Researcher: The target is a tetratricopeptide repeat protein from Enterobacter cloacae, and the site spans several helices and their connecting loops.

Target sequence: MRLLFFLFIISATSCVSQPTNIDLATETNADDLYTIANMYSSGFGAPKDIGTAFKLYEKAARLGNVDAQLAVGDFYYDGTEVQRSYSKARYWYEKSARGGNAISQSNLGYMYLNGEGVSVDNKPARFWFELAVKQGDPAAECFFGV

Starting antibody Fv: VH: EVQLVESGGGLVQPGGSLRLSCAASGFFLRHYSIHWVRQAPGKGLEWVGWIRVRYGTTDYADSVKGRFTISADTSKNTAYLQMNSLRAEDTAVYYCARRRFSLGYWGQGTLVTVSS VL: DIQMTQSPSSLSASVGDRVTITCRASQDIDKELAWYQQKPGKAPKLLIYSAKKLQSGVPSRFSGSGSGTDFTLTISSLQPEDFATYYCQQDLNSRLTFGQGTKVEIK

A model of the two together, with the target as the first chain:
Amino acid sequence: MRLLFFLFIISATSCVSQPTNIDLATETNADDLYTIANMYSSGFGAPKDIGTAFKLYEKAARLGNVDAQLAVGDFYYDGTEVQRSYSKARYWYEKSARGGNAISQSNLGYMYLNGEGVSVDNKPARFWFELAVKQGDPAAECFFGV
Amino acid sequence: EVQLVESGGGLVQPGGSLRLSCAASGFFLRHYSIHWVRQAPGKGLEWVGWIRVRYGTTDYADSVKGRFTISADTSKNTAYLQMNSLRAEDTAVYYCARRRFSLGYWGQGTLVTVSS
Amino acid sequence: DIQMTQSPSSLSASVGDRVTITCRASQDIDKELAWYQQKPGKAPKLLIYSAKKLQSGVPSRFSGSGSGTDFTLTISSLQPEDFATYYCQQDLNSRLTFGQGTKVEIK
């Protein structure tokens, strides 16, 4: 069990405390980095700090965490902590989609359908939506079925 | 069909609190960002704040920071705007909107009146 | 935050007129600019996104142009249903900001 999980039990019954026992600069476990990023993003288990959350998501994404790759894509799509860049959002969504993330597959399909960061191209749009549908993503079923 | 429906507006005294709801249908709130935008009577549009629901990422306009809190409950597919320490200048119609490219889907709004 | 300045604040026009509304950003926002139409008692309606891309269902008499700091919304031949207030909004980041609005009134 990660140290942060035990700190969560304390935080859930009282005010949020900082995860002071973890050296974030040396952490190399992608899934643990993703979990810590979620704590900073939400403010549960750590003080809310979106800048720190983004840096941790980015590190987790580079280390191959598929959900963090989706998150970094969303930051570029929204223009949060970075200027909006559809090309960078598409890059990270594609990494995440190839890793099997159904939401990223749907997002990437939508980007091809609407020309977000790429030229409109229904062939890759259909390809990515079909993968997401196989995983039961309702958003992909809605777009594909139309 | 994509829909957003705000509720919870009403009359409240200065210093009071109110919670607005933004019920979403036709899409999963967890996959999107929701923005709150308000419009005082006879005035323009003012951005209030936003949430990326999956991550709980929020930010707020300086005029409401520290007094307003945006949250979401994915099990109810609903976002919330908790408004505390309300002031007369918070009187407005409050809209929630979904951002994809831009704010393409808006609710019809709910009126909040802060008056003694 | 990025400030958006619209011009004019209001204008009077007749059906059939060409109407031009301008919007200036306080910094370079590339093409990350949206235009909205709002009628009294209604929610805003997205017209244009990414400076010049027309939202589905919006009539082709609406067009957008510009990049960087200076943007224009054009209505090529004003129709009775176009009398409304128009807002620009920067989309560069998640801290969205709106212009003050331009009210288009019947002459």

Modeller: Every structure and outcome here is computed, and none has been checked by experiment. Numbering is sequential along each chain, and residues without a VH or VL label belong to the target. The template is the best design so far, initially this Fv.

Researcher: The first trial combines VH R99->G and VH F101->L in CDR-H3. Is it at least as good as the template?

Modeller: No, its predicted binding falls short, so the template stays. VH R99 sat near like-charged R84 but hydrogen-bonded to the backbone of D78; glycine makes no lasting contact. Leucine rests against R84, giving up the phenylalanine's packing on Y86 and E116. Either loss could be responsible.

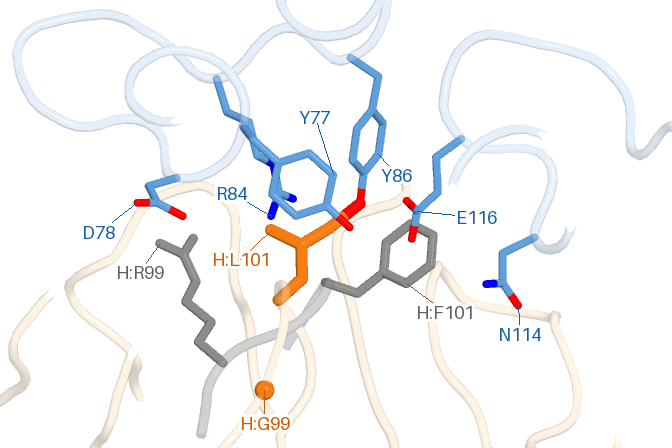
VH F101->L and VH R99->G near Y77, D78, R84 and Y86, with old side chains gray, new ones orange and target residues blue. Throughout, dashed lines are the polar contacts of just the one model drawn; a bond that most other predictions lack is treated as absent in the text.

Researcher: How does VH G56->F, in CDR-H2, rank against the template?

Modeller: Above it in predicted binding, so the mutation is kept. The backbone hydrogen bond to K48 survives, and the ring lies against S42, plausibly covering surface that glycine left bare.

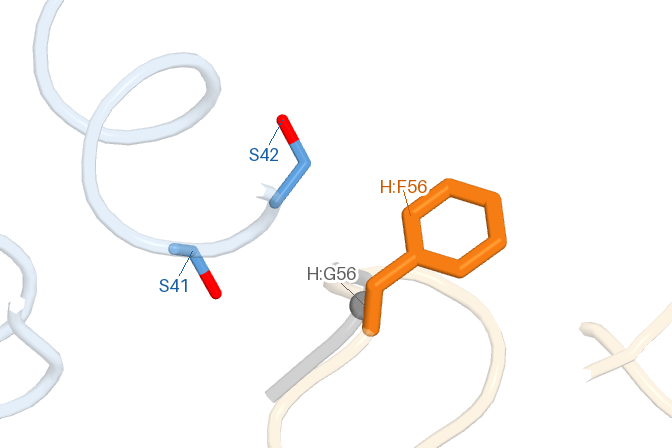
VH G56->F beside target S41 and S42.

Researcher: Suppose we swap in VH T57->I and, in CDR-L1, VL E32->Y. Is that an upgrade?

Modeller: Yes, a predicted upgrade, and both carry forward. Isoleucine gives up threonine's hydrogen bond to S41 but extends its packing from I50 to F75 and T80, a largely hydrophobic patch. Tyrosine trades a salt bridge with R84 for packing against R84 and Y86. Both may favor buried surface over a polar bond, though their contributions can't be separated.

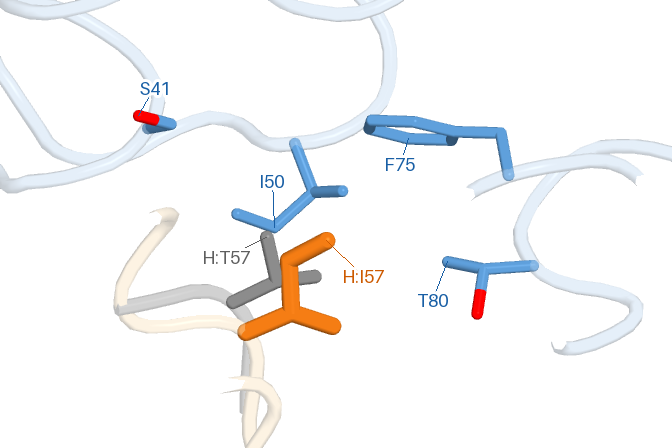
VH T57->I with target S41, I50, F75 and T80.

Researcher: What do VH Y55->G and VH F56->I do to affinity?

Modeller: They lower predicted affinity, and neither is kept. The backbone bonds to S41 and K48 persist. However, glycine loses tyrosine's packing on Y57, A71 and D74 and its hydrogen bond to D74, while isoleucine loses the S42 contact. Emptying the space that VH Y55 filled looks costly, but both positions changed.

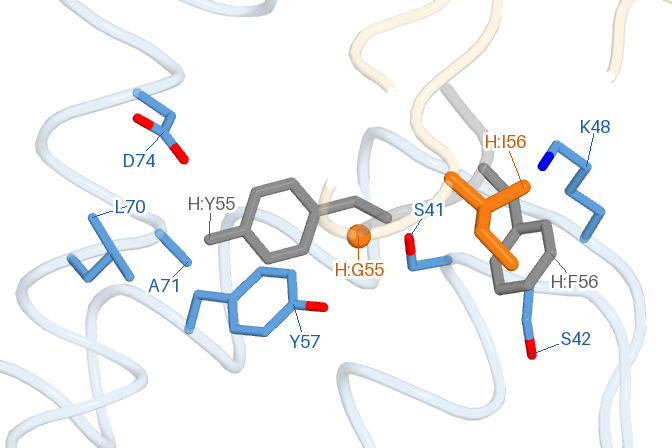
VH Y55->G and VH F56->I with target S41, S42, K48, Y57, A71 and D74.

Researcher: Does VH R54->K with VL S94->K hold up against the template?

Modeller: Yes, it matches in predicted binding, and a tie leaves the template unchanged. VH R54 only grazes L70 and I103, and lysine just brushes L70. In CDR-L3, VL K94 loses serine's hydrogen bonds to the D78 backbone, suggesting those are dispensable here.

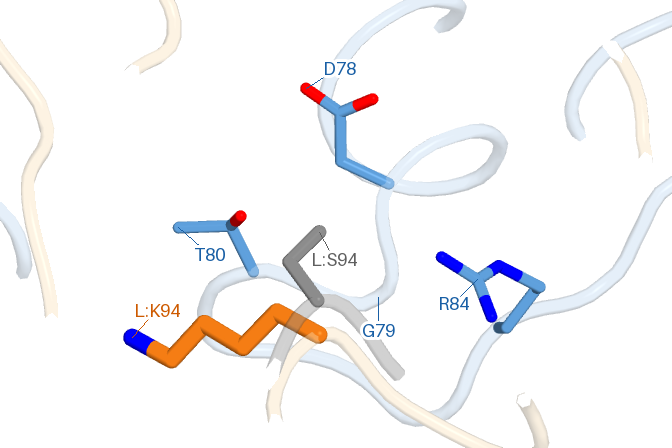
VL S94->K near target D78, G79, T80 and R84.

Researcher: Where do VH Y55->W and VL Y32->H rank?

Modeller: Level with the template in the predictions, so neither is adopted. Tryptophan preserves tyrosine's contacts, including the D74 hydrogen bond, and also reaches Y34 and L70. Histidine still lies against R84 and Y86. Both positions seem to accept another ring with a polar group.

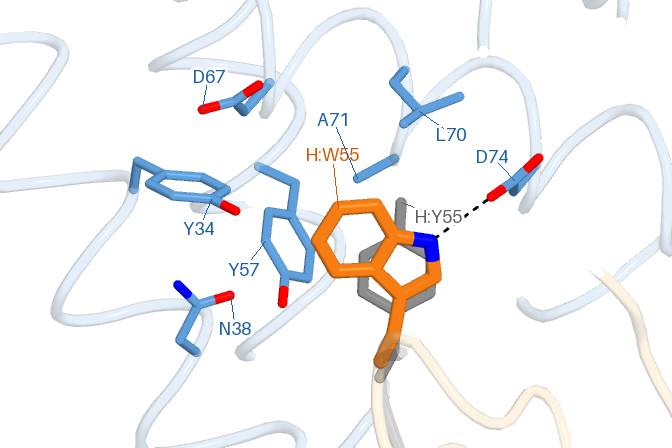
VH Y55->W among target Y34, Y57, L70, A71 and D74.

Researcher: Would VH F56->G with VH F101->A be an upgrade?

Modeller: No, the prediction is more of a wash, and the template stands. Glycine drops the S42 contact, and alanine drops the packing on Y77, Y86, N114 and E116. Backbone bonds to K48, Y77 and R84 remain. The contacts don't explain why this costs so little, given the earlier gain from VH F56.

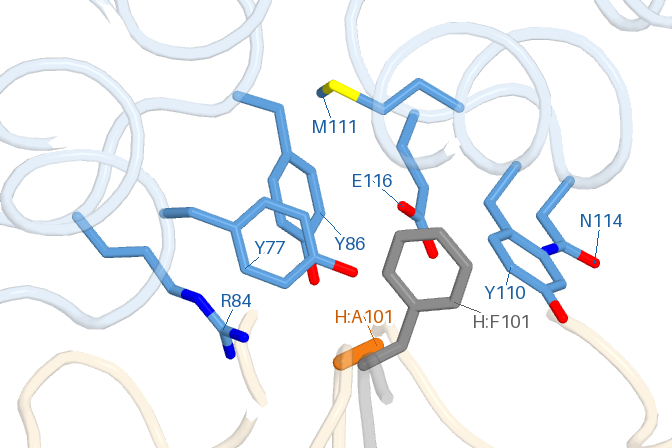
VH F101->A with target Y77, R84, Y86, N114 and E116.

Researcher: Tell me what VH Y55->V and VH R100->M do to affinity.

Modeller: They lower it in the model, so both are dropped. Valine retains A71 and the backbone bond to S41, but cannot reach Y57 or D74. Methionine leaves arginine's place against Y110 for N114, with backbone bonds to Y77 and R84. Again a decline accompanies losing the VH Y55 ring, though the second mutation may contribute.

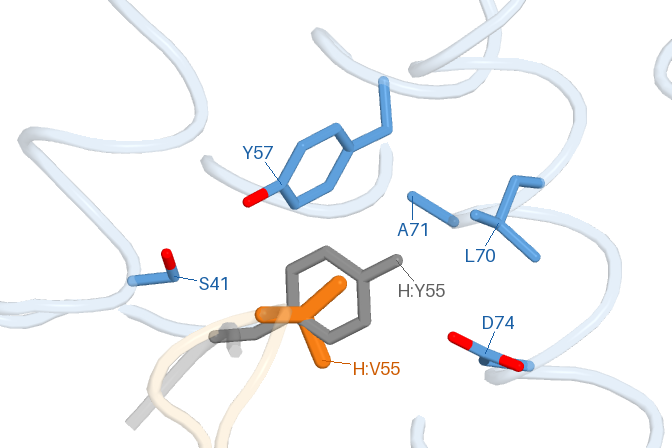
VH Y55->V with target S41, Y57, A71 and D74.

Researcher: Does VH F56->Y at least equal the template?

Modeller: Yes, its predicted binding matches, so phenylalanine stays. The K48 backbone bond holds and the hydroxyl finds no partner. Packing on S42 lapses without evident cost, so that contact may not fully explain what a ring offers here.

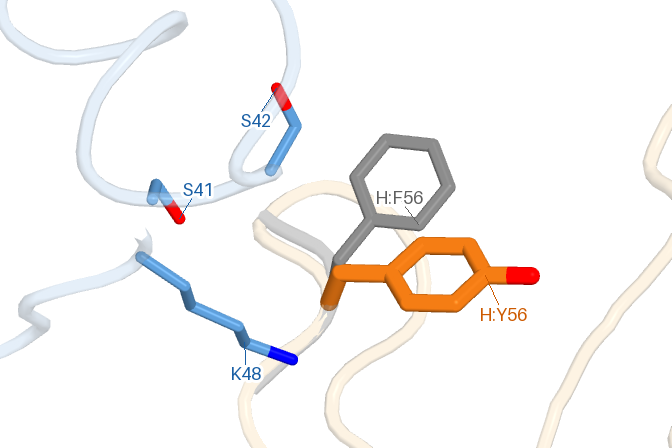
VH F56->Y near target S41, S42 and K48.

Researcher: How do VH F56->G and, in CDR-L2, VL K53->L rank?

Modeller: Far below the template in predicted binding, and they are discarded. Glycine again loses S42. VL K53 formed a salt bridge with E116 and hydrogen bonds to the backbones of N114 and G115; leucine can do neither. Since the glycine was tolerated in another pairing, the lysine's loss is the likelier cause, though it isn't isolated.

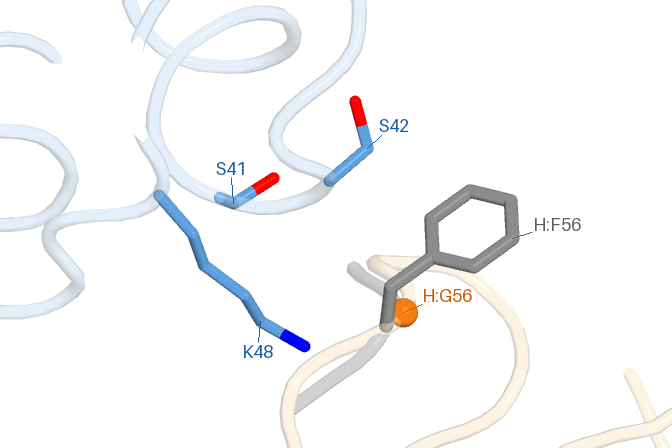
VH F56->G near target S41, S42 and K48.

Researcher: Suppose we introduce VH R52->G and VH F56->Y. An upgrade?

Modeller: No, a large predicted downgrade, leaving the template in place. Glycine removes arginine's salt bridge with D78 and its packing on D74, and the VH Y55 hydrogen bond to D74 goes too. VH Y56 keeps the S42 and K48 contacts and was neutral alone. That points to the arginine, whose charge suits this acidic patch.

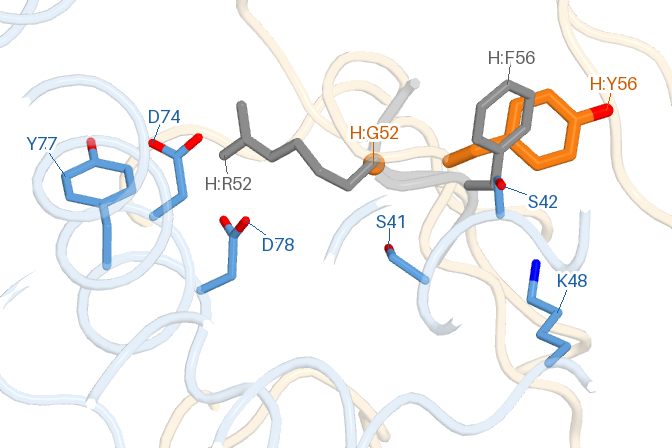
VH F56->Y and VH R52->G with target S42, K48, D74 and D78.

Researcher: What do VH V53->A and VH R99->Y do to affinity?

Modeller: They raise predicted affinity, and both join the template. Neither valine nor alanine at VH 53 holds a target contact. Tyrosine removes a positive charge beside R84, packs against Y77 and R84, and hydrogen-bonds to R84 and Y86. That probably outweighs the lost salt bridge between VL D91 and R84, although the alanine could help indirectly.

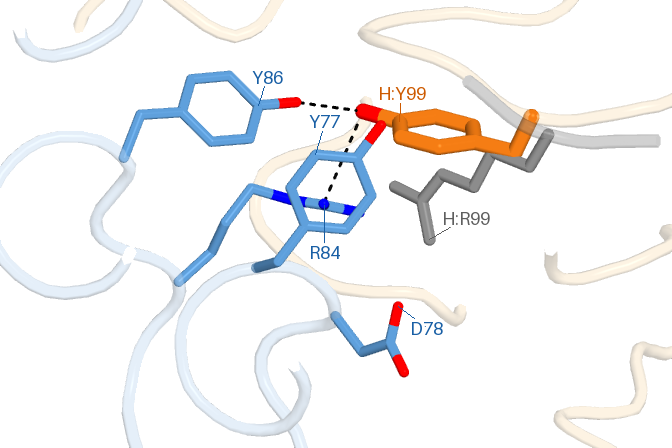
VH R99->Y with target Y77, D78, R84 and Y86.

Researcher: Is VH Y32->N, in CDR-H1, at least as good as the template?

Modeller: Yes, it is predicted to match, and the template stays. The tyrosine only skims Y110 and A139, so little seems lost when asparagine makes no contact.

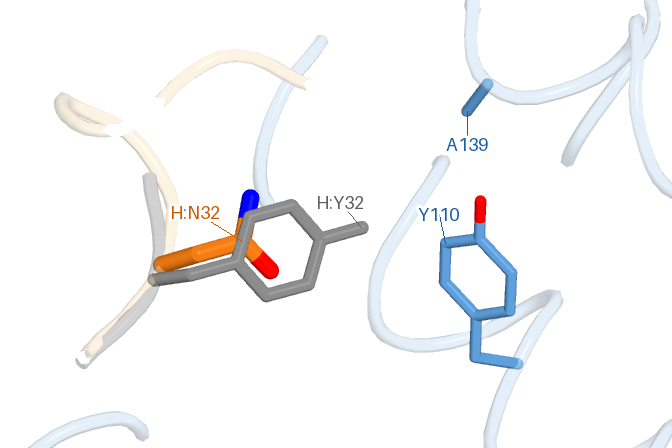
VH Y32->N near target Y110 and A139.

Researcher: Where do VL D30->K and VL S94->A rank?

Modeller: Level in predicted binding, so neither carries forward. In CDR-L1, the aspartate had no stable contact and lysine merely brushes Q83. Alanine loses serine's side-chain bond to D78 but retains the bond between their backbones. Neither side chain appears important.

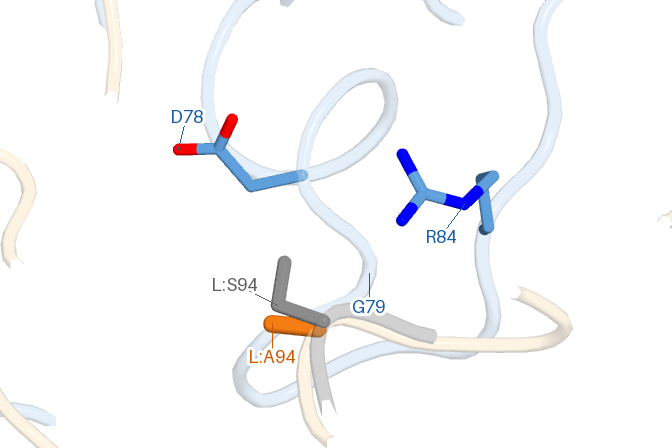
VL S94->A near target D78, G79 and R84.

Researcher: Which design is best overall?

Modeller: The one carrying VH V53->A, VH G56->F, VH T57->I, VH R99->Y and VL E32->Y. Its predicted binding is far better than the starting Fv's, with a confidently modelled interface.

Final sequences: VH: EVQLVESGGGLVQPGGSLRLSCAASGFFLRHYSIHWVRQAPGKGLEWVGWIRARYFITDYADSVKGRFTISADTSKNTAYLQMNSLRAEDTAVYYCARYRFSLGYWGQGTLVTVSS VL: DIQMTQSPSSLSASVGDRVTITCRASQDIDKYLAWYQQKPGKAPKLLIYSAKKLQSGVPSRFSGSGSGTDFTLTISSLQPEDFATYYCQQDLNSRLTFGQGTKVEIK

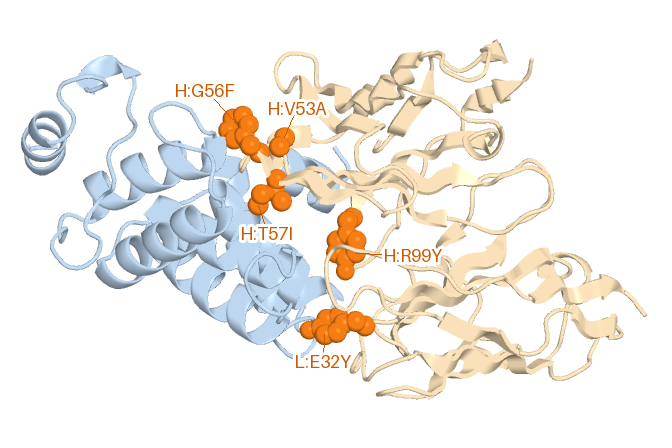
The whole final complex, with the target pale blue, the binder pale orange and side chains that differ from the start as orange spheres.

Researcher: What does this target want from a binder?

Modeller: The predictions favor positive charges facing its acidic residues: VH R52 at D78 and VL K53 at E116. They favor a large aromatic that can hydrogen-bond to D74 at VH 55, and a hydrophobic side chain at VH 57 against I50 and F75. Around R84 and Y86, they prefer polar aromatics at VH 99 and VL 32 to the original charged residues, though that evidence comes from paired mutations.

Phenylalanine or tyrosine suits VH 56, but its benefit seems to depend on context, as does the ring's at VH 101. VH 32, VH 54, VL 30 and VL 94 tolerate the substitutions tried. The changes to avoid are removing the charges at VH 52 and VL 53, shrinking VH 55, and trimming VH 99 and VH 101 together.